# Shaping a minibinder for a sulfur carrier protein

A phenylalanine juts from a strand of the target, the molybdopterin synthase sulfur carrier subunit of Candidatus Schekmanbacteria, in a hydrophobic patch edged with charges. A 91-residue minibinder lays its first two helices across this patch.

Target sequence: MKVKIKFFAALREGIGKSEIEINIPSGSRLNGLIERLEKEYKAIAEFKTSIAYSINMEYVRGDEVLKEGDEIALIPPVSGGCPMMSL

Starting binder: MSSREALIVIFFELFHEAIRDARRSDDPAEQREYVRNALEVLEALVDLLDDDNRDVVERAVRRLASRIERVVGGDPEIRRELERARARLAQ

Here is the predicted structure of the unmutated complex.
């Protein structure tokens, strides 16, 4: 089945693309997709547990079964330790 | 807080980071990259638009688009993307 992956901010920068389409086995779960992406993209592996996910513009907190045509967004953490951010 | 509201908050935070990074950059190529990040977030905010949040999202997108224009100025590709985003709000 085919799904679309969207990358934001530091992930977009590190991967060099804002989105990709990939084929995965039918009945695949979000966590399985994430493990695959971590192996393919160093930028994803570097942020690992800090990435927030959405499926079809719905924030996801757990593991979900993916469906044909799903859009998965990978949203990296904001670098909140920078003092200049408050300006 | 709903799932959509949580994403809106997250995307606002990403937008502010992208604009901050663009303002700090001395390199036009880096600055353009950070503006791209802000544009992608703006499009995501438009995608979150629904009947319950239309007024909030429309005001946010217009204000954030103005912030991008101040950073980049006259880049015609960026202007075109901002116009597309504004047109999607009118749907």

All structures and binding outcomes here are computational estimates, and none has been measured. Every replacement is in the binder, made on the best design so far.

## L7→W+R20→F

How would L7→W+R20→F change the binder's engagement with the target?

Result: Predicted engagement weakens greatly. Binder L7, on helix 1, nestles against target S54, M57, E58 and Y59, whereas R20 only grazes target S79. No reliable pose emerges, perhaps because tryptophan overfills the leucine's space.

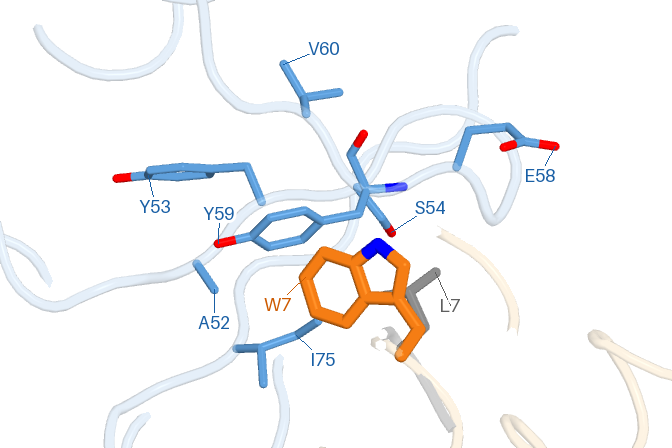
L7→W overlaid on the earlier pose near target S54 and Y59, with the old side chain gray, the new orange and target residues blue. Throughout, dashed lines are the polar contacts of just the one model drawn; the text counts only contacts that most of the models share.

## F11→V+R20→L+N37→E

Would F11→V+R20→L+N37→E be expected to raise or lower binding?

Result: Lower it sharply, most likely, leaving no dependable pose. Binder F11 rests on target F8 and I75, and binder N37 hydrogen-bonds to target R12 and E13. Valine may leave a cavity, while glutamate may repel E13.

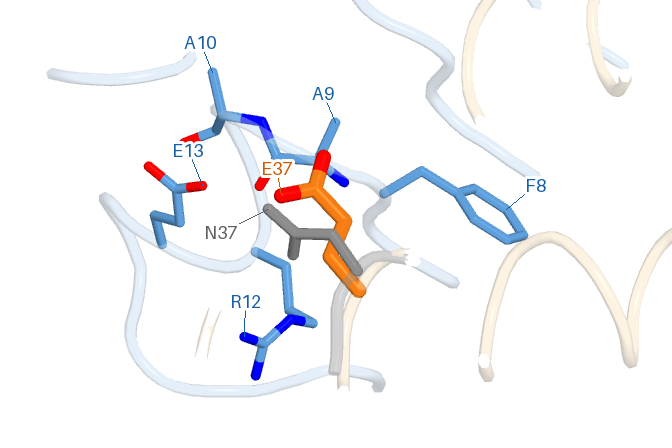
N37→E overlaid on the earlier pose near target A9, R12 and E13.

## R4→A+E13→L+R20→L+R36→E

Does R4→A+E13→L+R20→L+R36→E retain, exceed or fall short of the starting design's binding?

Result: It falls far short in the prediction, with no settled placement. All four original residues merely brush the target, so their contacts do not explain the loss.

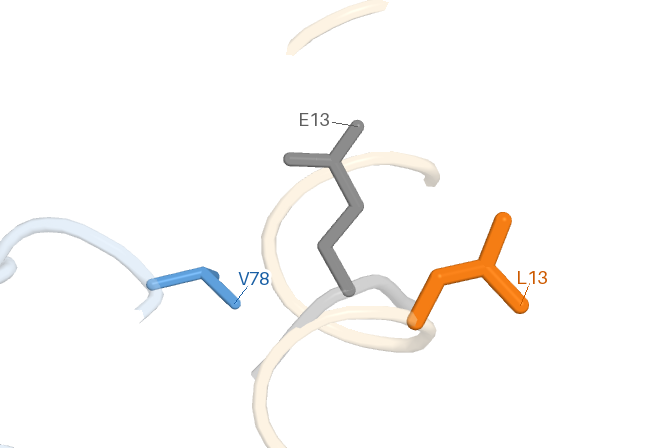
Binder E13→L overlaid on the earlier pose near target V78.

## R4→S+L14→W

Is R4→S+L14→W predicted to strengthen or weaken binding?

Result: Predicted to weaken it greatly. Binder R4 is peripheral, but L14 sits against target I75. The mutant cannot be placed reliably, possibly because tryptophan is too bulky there.

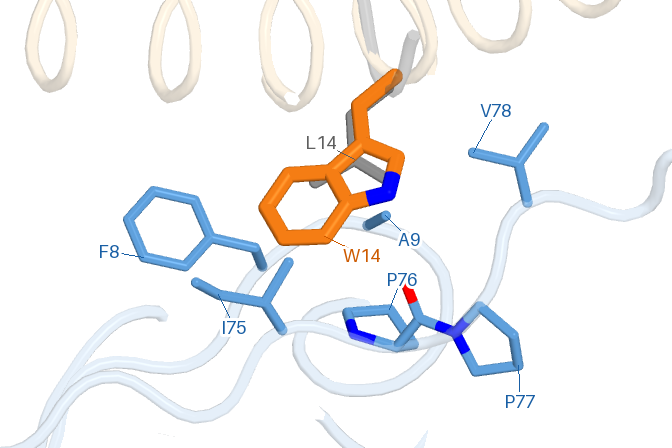
L14→W overlaid on the earlier pose near target F8, I75 and V78.

## I10→V+D21→N+V57→L+V72→I

How would I10→V+D21→N+V57→L+V72→I change engagement?

Result: Modelled engagement strengthens, and all four replacements are kept. The shorter V10 eases off target Y59; the other three positions make no lasting contact. Binder A6 gains target Y59 and binder E40 gains target S18, though binder L14 loses target I75 and binder R36 nears the like-charged target R12. These mixed changes reveal no clear cause.

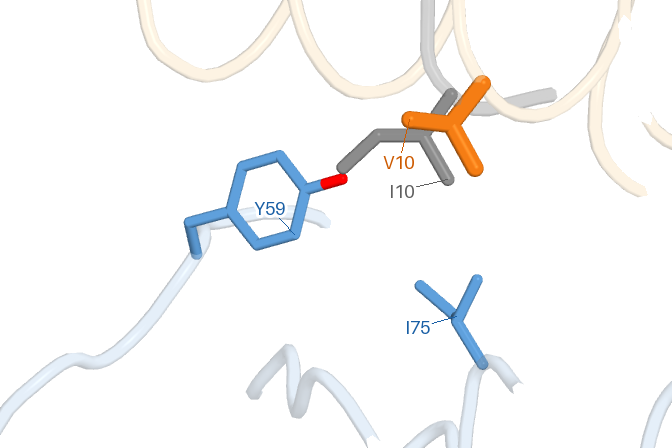
I10→V beside target Y59 and I75.

## S3→P+L14→N+E33→R

Relative to the best design so far, would S3→P+L14→N+E33→R raise or lower binding?

Result: It is expected to raise it, and all three carry forward. Proline, well suited to a helix's start, trades serine's hydrogen bond to target E58 for packing and bonds backbone to backbone with target Y59. Binder N14 keeps leucine's contact with target V78 and adds a hydrogen bond to the target's P76 backbone. On helix 2, the charge reversal moves a salt bridge from target R12 to E13. Any of these could contribute.

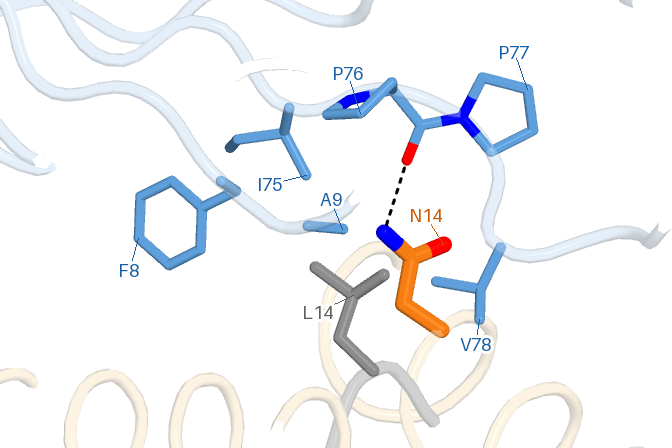
L14→N beside target P76 and V78.

## L7→W+R33→Y+E40→I

Does L7→W+R33→Y+E40→I retain, exceed or fall short of the best design so far?

Result: Computed binding falls far short, with no trustworthy pose. Tryptophan may again crowd position 7, and the other replacements remove the charges that pair with target E13 and R12.

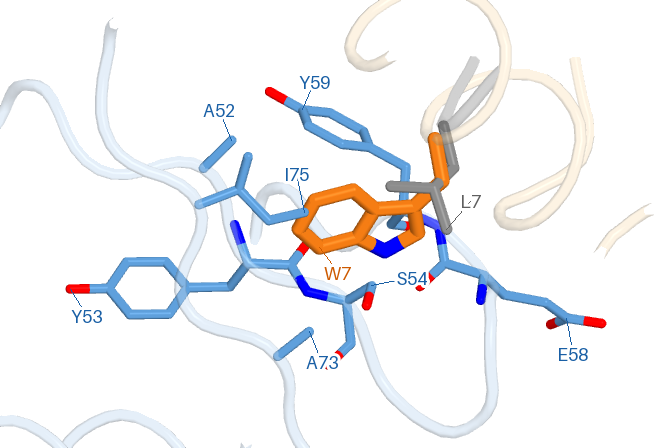
L7→W overlaid on the earlier pose near target S54, E58 and Y59.

## A6→Q+E40→N

Is A6→Q+E40→N predicted to strengthen or weaken binding?

Result: Predicted to weaken it greatly. Binder Q6 still meets target Y59. Binder E40 lies on target F8, hydrogen-bonds to the A9 backbone and pairs with R12, but the shorter, neutral asparagine hardly reaches this site. That loss may be why the pose shifts and two contacts with target V78 disappear.

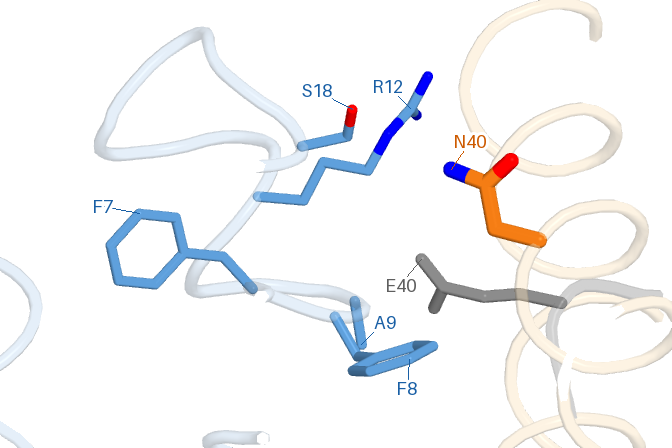
E40→N beside target F8, A9 and R12.

## R4→V+V10→I+A18→V+L48→Y

How would R4→V+V10→I+A18→V+L48→Y change engagement?

Result: Predicted engagement drops steeply, and no convincing pose remains. Binder V10 touches target Y59 and binder L48 touches target M57. Larger side chains might crowd these spots, and the two new valines are poor helix formers.

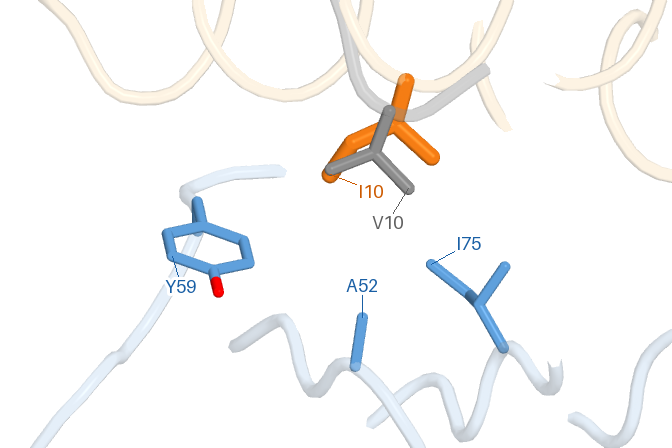
V10→I overlaid on the earlier pose near target Y59 and I75.

## A6→E+R33→K+Y34→D+E40→Y

Would A6→E+R33→K+Y34→D+E40→Y be expected to raise or lower binding?

Result: Lower it, most likely. Binder E6 gains a salt bridge to target R61, but K33 and Y40, though still in contact, lack the bridges to target E13 and R12. Binder D34 gives up packing against target V78 and puts negative charge near E13. The electrostatic costs plausibly outweigh the gain.

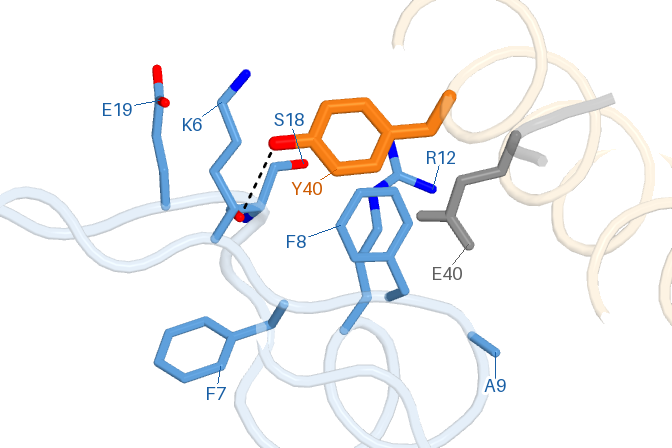
E40→Y beside target F8, R12 and S18.

## R4→K+N14→L+L48→A+I72→V

Does R4→K+N14→L+L48→A+I72→V retain, exceed or fall short of the best design so far?

Result: Its predicted binding falls short. Binder position 14 exchanges target P76 and V78 for F8 and A9, while the small A48 scarcely reaches target M57. Binder L7 and V10 also lose target Y59, so thinner hydrophobic packing may be responsible.

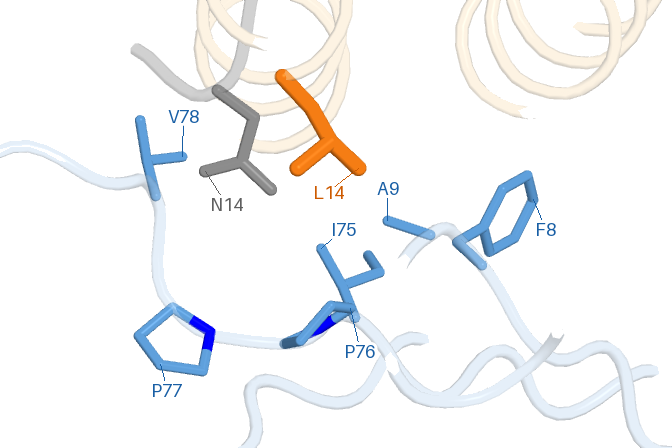
N14→L beside target F8, A9, P76 and V78.

## L7→F+E40→L+A44→N

Is L7→F+E40→L+A44→N predicted to strengthen or weaken binding?

Result: Predicted to weaken it severely, leaving the pose uncertain. Phenylalanine enlarges position 7, leucine cannot form a salt bridge with target R12, and asparagine puts a polar group where binder A44 meets target F8. Each could hurt.

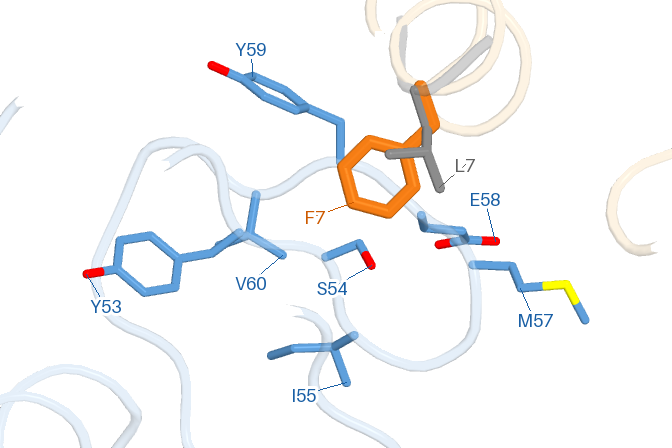
L7→F overlaid on the earlier pose near target S54, M57 and Y59.

## R33→M+D47→F

How would R33→M+D47→F change engagement?

Result: Modelled engagement weakens greatly, without a reliable pose. Methionine forfeits the salt bridge to target E13, and phenylalanine adds bulk where binder D47 skims target M57. These contacts hardly explain so large a drop.

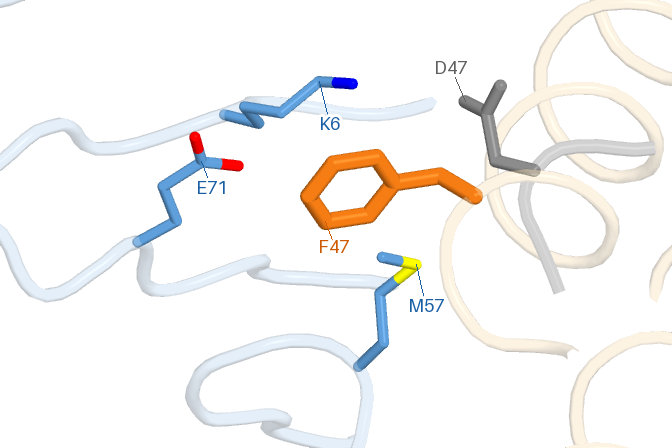
D47→F overlaid on the earlier pose near target K6, M57 and E71.

## P3→R+A18→S+N21→K+D47→Y

Would P3→R+A18→S+N21→K+D47→Y be expected to raise or lower binding?

Result: Lower it, most likely, despite added contacts. Binder R3 forms a salt bridge with target E64, Y47 leans on target M57, and K21 lies along target V78 to G80 in place of a backbone hydrogen bond. The cause is unclear, though losing proline's rigidity might matter.

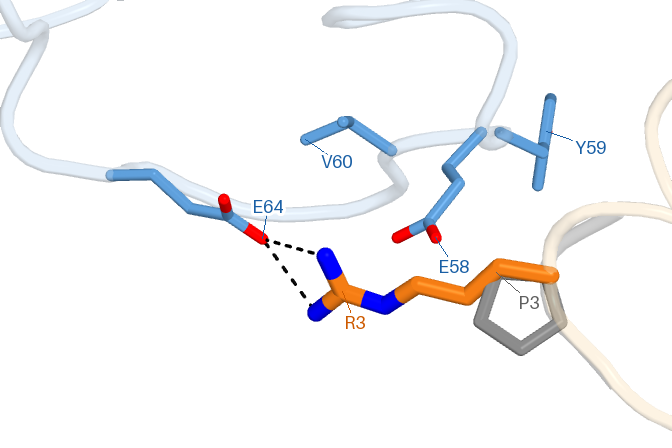
P3→R beside target E58, Y59 and E64.

## A18→Y+R36→E

Does A18→Y+R36→E retain, exceed or fall short of the best design so far?

Result: It exceeds it in predicted binding, and both replacements stay. On helix 1, Y18 covers target V78, which alanine hardly reaches. Binder E36 has no steady contact, but its charge may suit the region around target R12. Together they apparently outweigh the loss of binder N14's and N21's hydrogen bonds to the target backbone and Y34's contact with target V78.

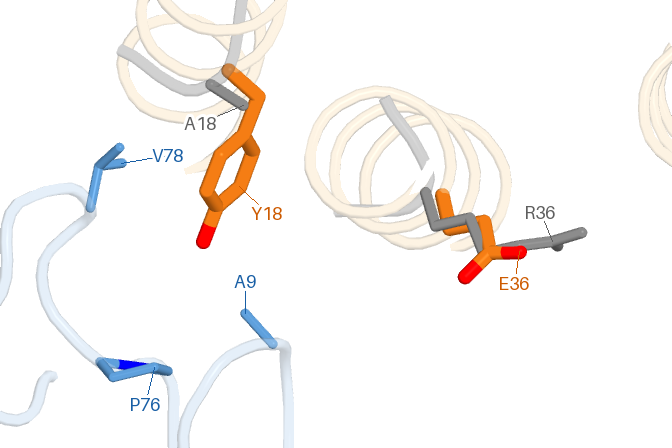
A18→Y+R36→E with target A9, P76 and V78.

## A6→N+L7→A+R33→L+E40→D

Is A6→N+L7→A+R33→L+E40→D predicted to strengthen or weaken binding?

Result: Predicted to weaken it greatly, with no credible pose. Alanine probably cannot fill binder L7's place against target S54, M57 and Y59, and aspartate may be too short to reproduce binder E40's contacts. Binder R33 by now only grazes target E13.

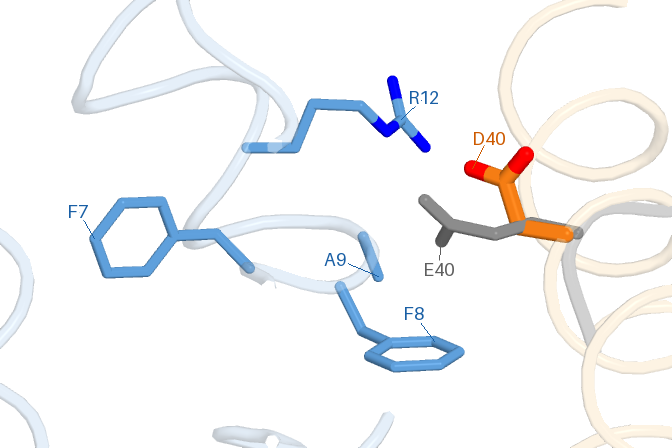
E40→D overlaid on the earlier pose near target F8, A9 and R12.

## D52→A+R70→E+I72→V

How would D52→A+R70→E+I72→V change engagement?

Result: Predicted engagement stays about the same, and the mutant is not kept. These loop and helix 3 positions have no steady target contact before or after.

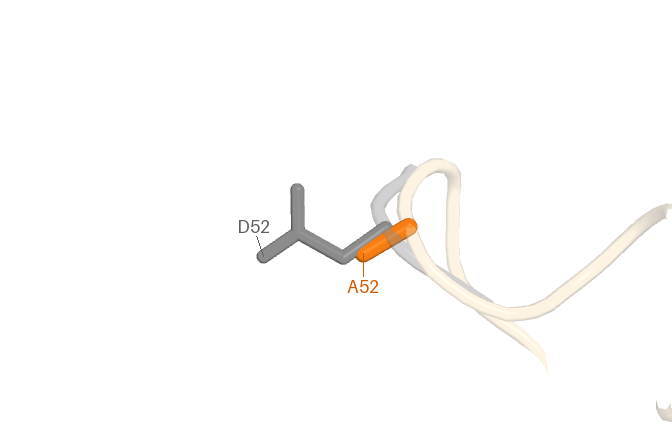
D52→A, with no target residue close enough to draw.

## What does this target want from a binder?

The best design overall: MSPREALIVVFFENFHEYIRNARRSDDPAEQRRYVENALEVLEALVDLLDDDNRDVLERAVRRLASRIERVIGGDPEIRRELERARARLAQ

It carries S3→P+I10→V+L14→N+A18→Y+D21→N+E33→R+R36→E+V57→L+V72→I and is predicted to bind far better than the start.

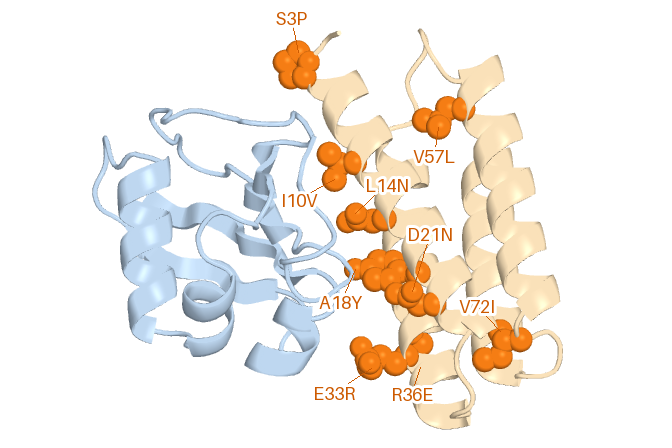
The final complex, target pale blue and binder pale orange, with side chains changed from the start as orange spheres.

No replacement is tested alone, so individual preferences are inferences. The predictions favor a closely fitted hydrophobic center: binder L7 and L48 against target M57, binder A6, L7 and V10 around target Y59, and binder F11 and the small A44 on target F8.

Around it, they favor glutamate at binder position 40 and asparagine at 37 to engage target R12, proline at 3 beside target E58, and asparagine at 14 and an aromatic ring at 18 against target V78.

They argue against resizing binder L7, putting tryptophan at 14, shrinking F11 or L48, placing acids near target E13, and giving up either the charge or the reach of binder E40.